Q: Which surface of phenol hydroxylase, from Actinomycetes, do these nanobody designs cover? Here are the sequences.

Target: MAIKSLGEYNFPSRSAAENYGDDQLVSVWFQDTLWFAAPVMFRAPRAMTWAEFKDQLFVPFAEEDPDYDPAAGRTWTLHGKPFEPQDGQSLADLGVRHKDVIGTRVAA

Starting nanobody: EVQLVESGGGLVQPGRSLTLSCAASGFTTSDYVMGWYRQAPGKQRELVAAIFKDLTNYADSVKGRFTISRDNAKNSIYLQMNSLRPEDTALYYCAALDYESGADYWGQGTQVTVSS

Predicted structure:
Amino acid sequence: MAIKSLGEYNFPSRSAAENYGDDQLVSVWFQDTLWFAAPVMFRAPRAMTWAEFKDQLFVPFAEEDPDYDPAAGRTWTLHGKPFEPQDGQSLADLGVRHKDVIGTRVAA
Amino acid sequence: EVQLVESGGGLVQPGRSLTLSCAASGFTTSDYVMGWYRQAPGKQRELVAAIFKDLTNYADSVKGRFTISRDNAKNSIYLQMNSLRPEDTALYYCAALDYESGADYWGQGTQVTVSS
Repeated sequence: MAIKSLGEYNFPSRSAAENYGDDQLVSVWFQDTLWFAAPVMFRAPRAMTWAEFKDQLFVPFAEEDPDYDPAAGRTWTLHGKPFEPQDGQSLADLGVRHKDVIGTRVAA
Repeated sequence: EVQLVESGGGLVQPGRSLTLSCAASGFTTSDYVMGWYRQAPGKQRELVAAIFKDLTNYADSVKGRFTISRDNAKNSIYLQMNSLRPEDTALYYCAALDYESGADYWGQGTQVTVSS
């Protein structure tokens, strides 16, 4: 499992929230893969906006899959429920907490 | 030691229901991506359903008919299989993925046969 952030971090032995200051760990699970895939873990500031999270962390990772289509719409879930994150909302505004998992699928 | 033990398979008529169980030992299922896979003779193994924390995922062919669930007190996952069809006939495997290490673990499988 790779941890991605605004720079390369290596904190495998220190995953408790107090070790991350104003940052948190957030995982993304690609729910439409054809095989049993692990979630991808990122380190991100709690104040990072959704647009920044997508552009700086999610998209660079997702583009490593040759099947990734950046033009496709995506649906998102948090805490097991669909949600509609807006580009200007921070991760904190969205209620994303340390070690939460965001689910994602290509929309219809 | 990590073990996954499936049970609940059998021979059933089309349209009937079965519940598969997977009891886990040696680890806590809530820390893992847990899943059910199946393999019919002559076909590749395919994902049926997966659960991680409060997220679930299903193969399109089973959506609306199958439900995966987890019982943390029993350290088990289940697959409720309704409206069974002959094409659901397969060997069903329970699997666990430790997403932090990448290690995966598999049960030996339980046979489901749907036949009139």

A: The modelled site spans strands carrying the target's Trp29 and Val101, together with neighbouring loops around Phe36 and His79. The starting nanobody has no reliable placement on the target. All structures and binding effects here are inferred by computation, not observed. Residues are numbered sequentially along each chain, not by an antibody scheme.

Q: What happens when the binder's leucine 55 goes to glycine, asparagine 57 to tyrosine and alanine 96 to leucine?

A: This mutant is less likely to bind, by the model. Positions 55 and 57 lie in the binding loop CDR2, and 96 in CDR3. Neither design docks convincingly, so contacts cannot explain the decline. The starting sequence remains the current lead.

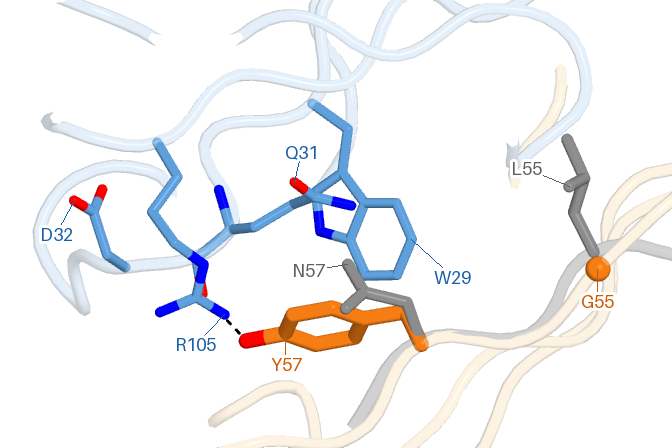
Asparagine 57 to tyrosine and leucine 55 to glycine near target Trp29, Gln31 and Arg105, with the old binder overlaid on the new pose (old side chains gray, new orange, target blue). Throughout, dashed lines are the polar contacts of just the one model drawn; the description keeps to bonds found in a majority of the models.

Q: What about leucine 55 to glutamate alone?

A: The model finds it more likely to bind, and it becomes the current lead. A defined pose emerges, with Glu55 resting against the target's Trp29 and Val101 and hydrogen bonding to Gln31, Thr77 and the backbone of Gly80. Glutamate probably suits this spot because its carbon stem can cover nonpolar surface while its tip accepts hydrogen bonds, which leucine's side chain cannot do.

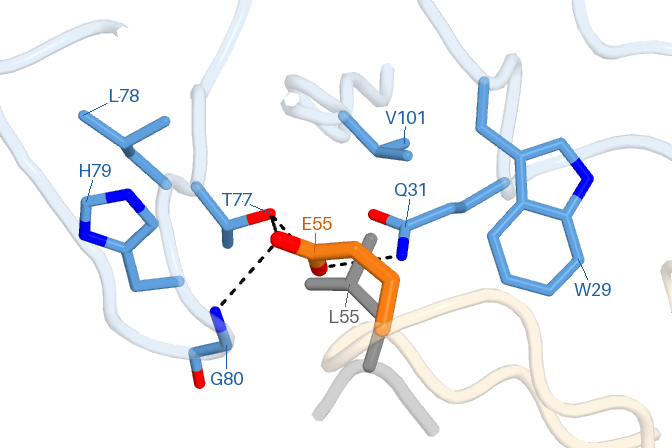
Leucine 55 to glutamate among target Trp29, Gln31, Thr77, Gly80 and Val101.

Q: And isoleucine 51 to methionine, also in CDR2?

A: Binding is predicted to be about as likely as before. Either side chain only grazes the target's Trp29, which may be why the swap matters little. The binder's Asp104 gains contact with target Phe36, but the current lead keeps Ile51.

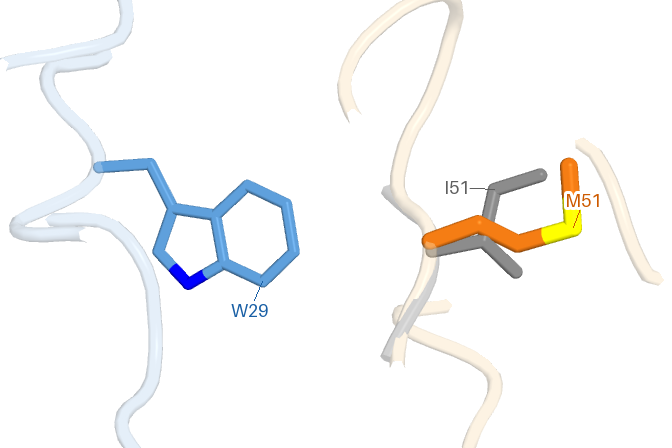
Isoleucine 51 to methionine beside target Trp29.

Q: How do phenylalanine 52 to isoleucine, glutamate 55 to tryptophan and glycine 102 to tryptophan fare together?

A: They leave the design far less likely to bind, by the model, with no dependable pose. In the current lead, CDR2's Phe52 lies against the target's Trp29, Pro39 and Val101, while CDR3's Gly102 has no lasting contact. Losing the Phe52 ring or Glu55's hydrogen bonds could be costly, but the effects cannot be separated.

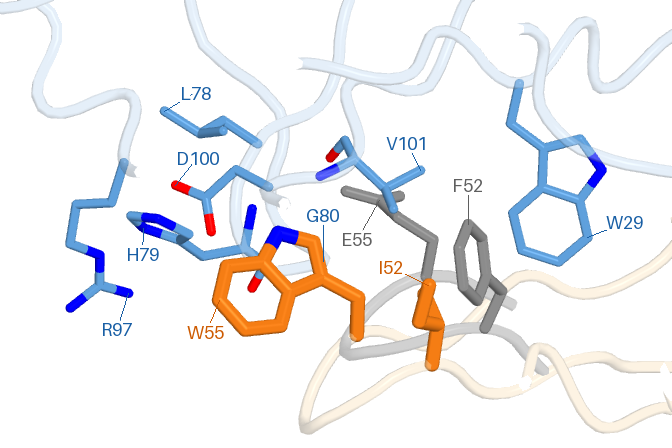
Glutamate 55 to tryptophan and phenylalanine 52 to isoleucine near target Trp29, His79 and Val101.

Q: What does glycine 102 to arginine do?

A: It makes binding more likely in the model and is carried forward. Like glycine, Arg102 has no persistent partner on the target, so the benefit may be indirect, perhaps through the shape of CDR3. The binder's Tyr99 gains hydrogen bonds to the target backbone at Pro39 and Val40, and its Asn57 meets target Leu34, although Glu55 loses its bond to target Gln31.

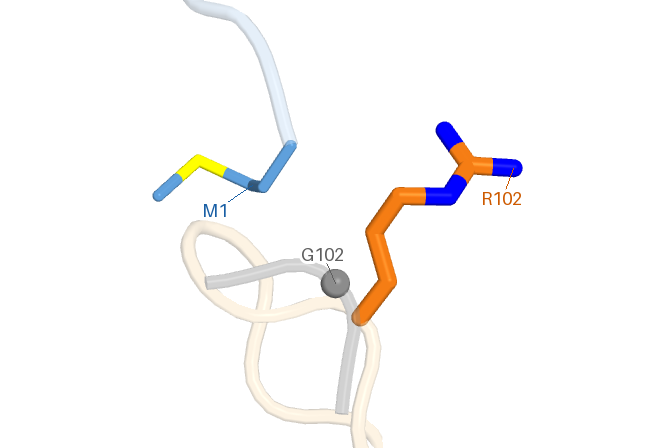
Glycine 102 to arginine, shown with target Met1.

Q: And asparagine 57 to histidine?

A: By the model, this mutant is far less likely to bind. Asn57 nestles among the target's Trp29, Gln31 and Leu34, hydrogen bonding to Arg105 and the Gln31 backbone. With histidine, the binder can no longer be placed reliably. The larger ring probably cannot reproduce the small amide's bonding geometry.

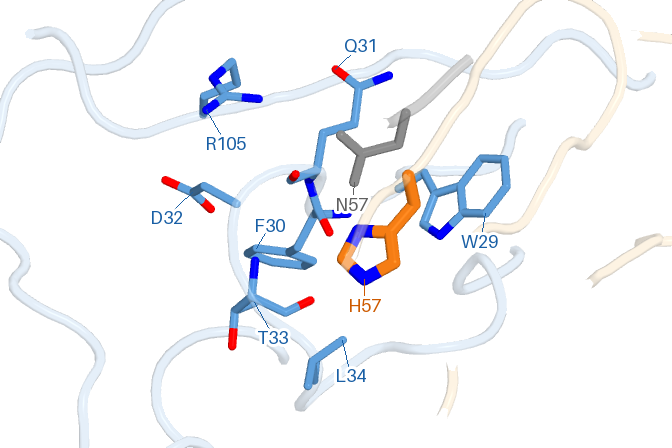
Asparagine 57 to histidine near target Trp29, Gln31, Leu34 and Arg105.

Q: What comes of phenylalanine 52 to leucine?

A: The prediction is that it is less likely to bind. Leucine still touches the target's Trp29, Pro39 and Val101, though perhaps less snugly than a flat ring. The binder also loses Asn57's contact with target Leu34 and Tyr99's bonds to the target's Pro39 and Val40 backbone. Phe52 stays.

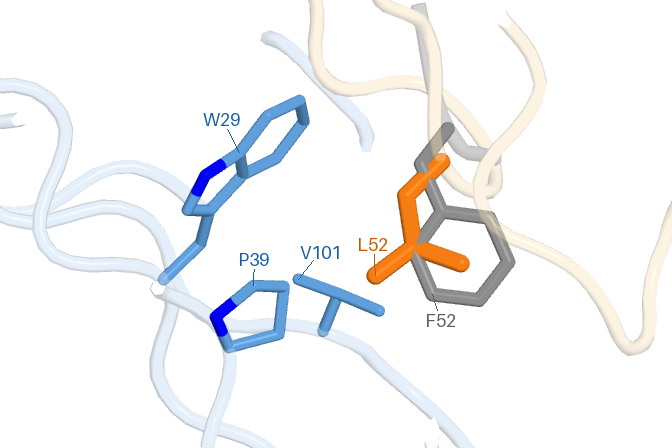
Phenylalanine 52 to leucine against target Trp29, Pro39 and Val101.

Q: In CDR1, what about tyrosine 32 to tryptophan?

A: That mutant is more likely to bind, by the model, and becomes the current lead. The contacts do not explain why: neither ring consistently touches the target, and the binder's Tyr99 loses a hydrogen bond to the backbone of target Met41.

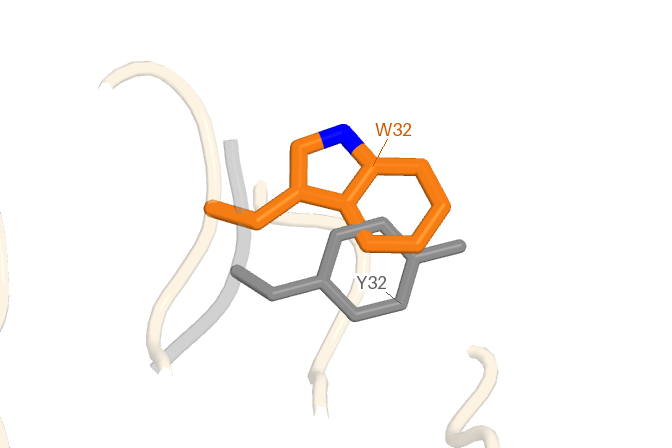
Tyrosine 32 to tryptophan, with no target residue near enough to draw.

Q: How does phenylalanine 52 to threonine compare?

A: Binding becomes far less likely in the model. Threonine keeps the target's Trp29 and Val101 but loses Pro39, and the pose shifts. The binder's Val33 moves from target Phe36 to Pro39, its Tyr37 leaves Phe36, and its Leu47 leaves target Leu34. The target's Asp100 gains a salt bridge with binder Lys53 but also approaches the like-charged binder Asp54. Threonine seems too small to hold the original arrangement.

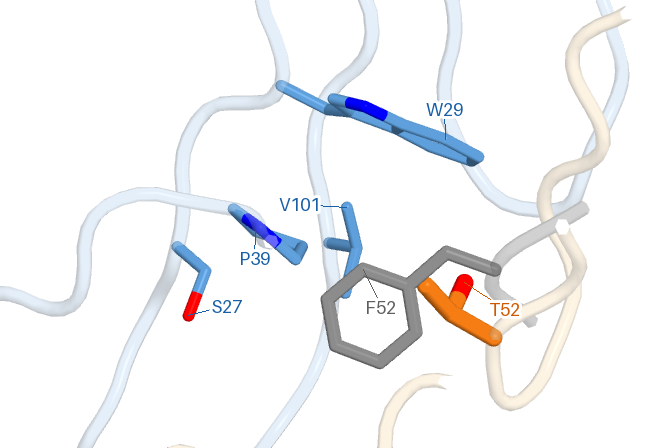
Phenylalanine 52 to threonine near target Ser27, Trp29, Pro39 and Val101.

Q: And phenylalanine 52 to glutamine?

A: The model rates it less likely to bind than the current lead. Glutamine reaches the same target residues as phenylalanine, but a polar amide presumably suits that nonpolar patch less well. The binder's Lys53 trades its contact with target Val101 for a salt bridge to target Asp100.

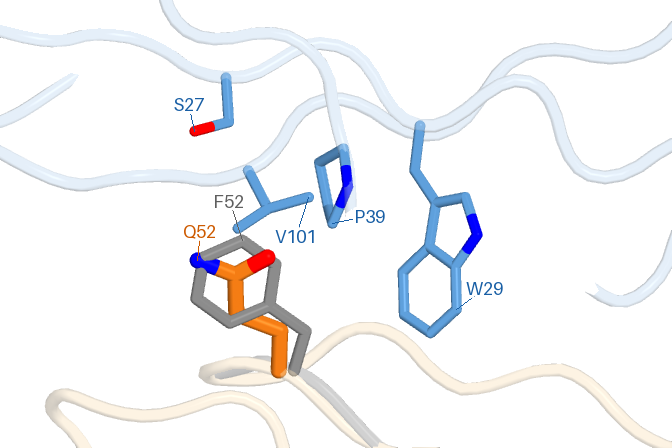
Phenylalanine 52 to glutamine near target Ser27, Trp29, Pro39 and Val101.

Q: What if glycine 35 goes to alanine, alanine 95 to serine and tyrosine 99 to arginine?

A: The result is far less likely to bind, by the model, and its pose is uncertain. In the current lead, CDR1's Gly35 brushes target Phe36, while CDR3 sets Ala95 against that ring and Tyr99 against target Met41. Crowding, added polarity or the loss of tyrosine's ring could each contribute.

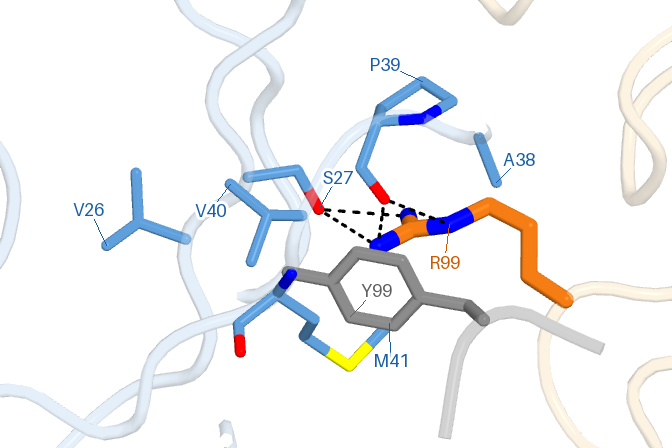
Tyrosine 99 to arginine near target Pro39, Val40 and Met41.

Q: What if lysine 53 goes to glycine, glutamate 100 to aspartate and aspartate 104 to glutamate?

A: Together they make binding more likely in the model, and all three join the current lead. In CDR2, Lys53 leans on the target's Lys99 and Val101, whereas glycine only skims Val101. In CDR3, Glu100 has a salt bridge to target Arg14 and a hydrogen bond to Ser15, which aspartate gives up, while Glu104 picks up a faint touch of target Phe36.

Meanwhile, the binder's Phe52 reaches target Ser27, and its Glu55 settles against target Thr77. Removing a positive charge beside target Lys99 may let CDR2 seat better, but no mutant isolates that effect.

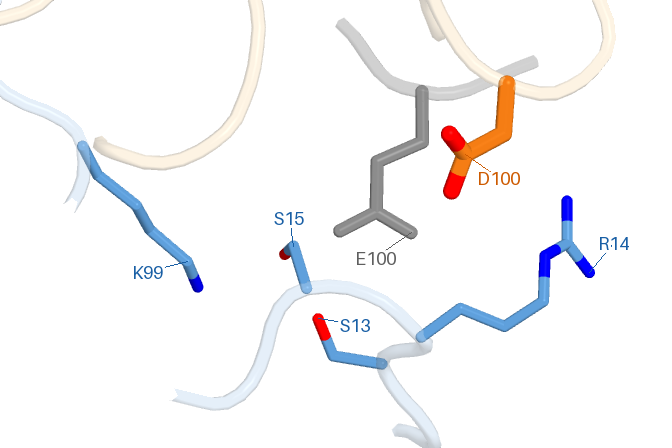
Glutamate 100 to aspartate near target Arg14, Ser15 and Lys99.

Q: What is the effect of glycine 26 to isoleucine, in CDR1?

A: The mutant is predicted to be far less likely to bind. Neither residue steadily engages the target, yet the binder's Leu47 loses target Phe36 and its Asn57 loses target Leu34. Glycine may permit a backbone shape that branched isoleucine resists, with consequences at a distance.

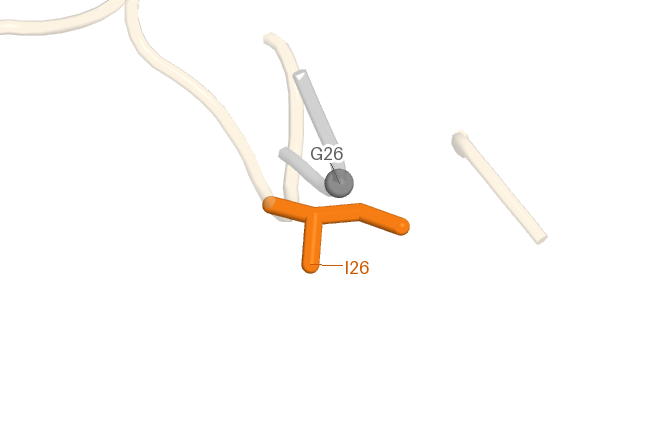
Glycine 26 to isoleucine, with the old binder overlaid on the new pose and no target residue near enough to draw.

Q: And phenylalanine 52 to tryptophan?

A: By the model, binding is far less likely. Tryptophan retains the target's Ser27, Trp29, Pro39 and Val101, but the binder's Leu47 and Ala95 both part from target Phe36. The larger ring may fit locally at the expense of the neighbouring patch.

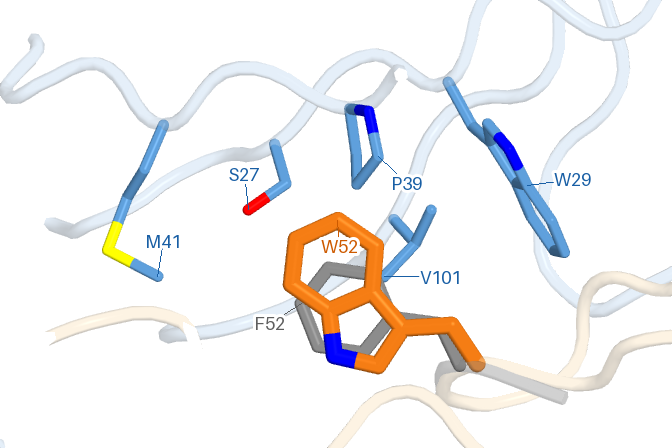
Phenylalanine 52 to tryptophan among target Ser27, Trp29, Pro39 and Val101.

Q: How about aspartate 54 to glutamate, threonine 56 to isoleucine and aspartate 100 to glutamate?

A: This combination is far less likely to bind, according to the model. In CDR2, position 54 keeps its contact with target His79 and adds a salt bridge to Arg97, and position 56 keeps its backbone hydrogen bond to target Gln31. Binder position 100 still has no stable partner. These contacts do not account for the drop.

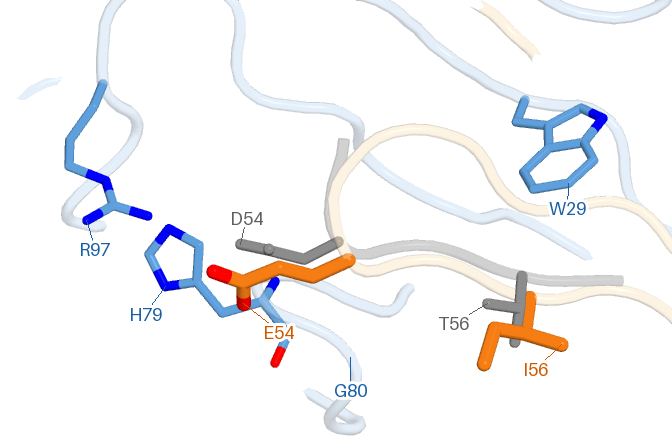
Aspartate 54 to glutamate and threonine 56 to isoleucine near target Trp29, His79 and Arg97.

Q: What does glutamate 104 to leucine do?

A: It makes the design far less likely to bind in the model. Glu104 has only a glancing contact with target Phe36, and with leucine no trustworthy pose remains. So light a contact hardly explains the loss, and an acidic residue may instead help maintain CDR3's shape.

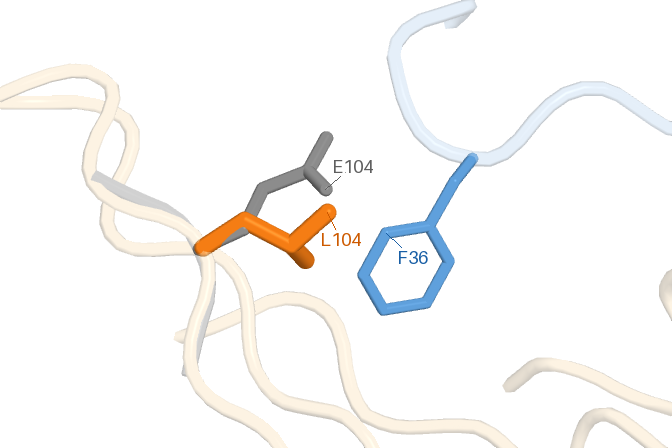
Glutamate 104 to leucine beside target Phe36, with the mutant overlaid on the earlier pose.

Q: And phenylalanine 52 to tryptophan with aspartate 54 to glutamate and aspartate 100 to proline?

A: The model judges this mutant far less likely to bind. Trp52 keeps phenylalanine's partners, Glu54 again bridges to target Arg97, and Pro100 makes no lasting contact. The pose moves, separating binder Leu47 from target Phe36 and binder Asn57 from target Leu34. Trp52 is unfavorable alone, so it probably contributes, though the other mutations may too.

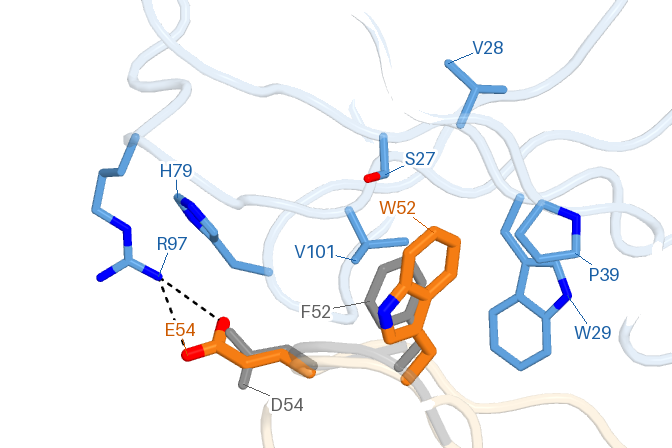
Phenylalanine 52 to tryptophan and aspartate 54 to glutamate near target Trp29, Pro39, His79 and Arg97.

Q: What about aspartate 54 to glycine?

A: It is less likely to bind, by the model. Aspartate rests against the target's His79, whereas glycine scarcely reaches His79 and Gly80, and the binder's Phe52 loses target Ser27. The aspartate side chain may help brace CDR2.

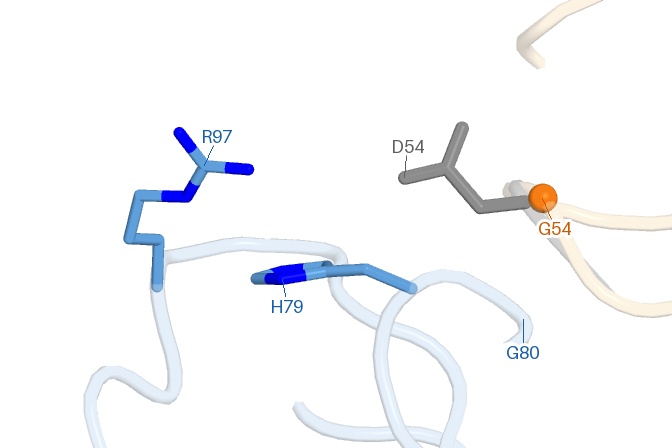
Aspartate 54 to glycine near target His79, Gly80 and Arg97.

Q: Which design comes out best overall?

A: It is the current lead, which carries tyrosine 32 to tryptophan, lysine 53 to glycine, leucine 55 to glutamate, glutamate 100 to aspartate, glycine 102 to arginine and aspartate 104 to glutamate. By the model, it is far more likely to bind than the start, and its interface is confidently predicted.

Final nanobody: EVQLVESGGGLVQPGRSLTLSCAASGFTTSDWVMGWYRQAPGKQRELVAAIFGDETNYADSVKGRFTISRDNAKNSIYLQMNSLRPEDTALYYCAALDYDSRAEYWGQGTQVTVSS

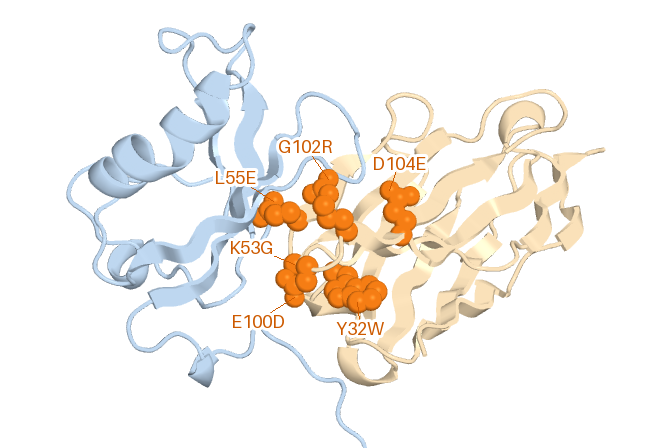
The whole final complex, with the target pale blue, the binder pale orange and side chains that differ from the start as orange spheres.

Q: So what does this target want from a binder?

A: The predictions favor a CDR2 fitted closely around the target's Trp29. At binder position 52, phenylalanine does better than the smaller, polar or larger replacements tried. Glu55 supplies a nonpolar stem and hydrogen bonds to the target's Thr77 and the His79 and Gly80 backbone. The binder's Asn57 offers a compact amide to target Gln31 and Arg105, and its Asp54 rests on target His79.

They also favor nonpolar surface around the target's Phe36, provided by the binder's Val33, Ala95 and Leu97 and its framework residues Tyr37 and Leu47. Binder Tyr99 adds a hydrogen bond to the backbone of target Pro39, and binder Asp31 pairs with target Lys99.

The changes to avoid are those that loosen the hold on target Leu34 and Phe36, and a new salt bridge is no assurance of improvement. Even with little direct contact, the predictions prefer glycine at binder position 26 and an acidic residue at 104 to the hydrophobic replacements tried.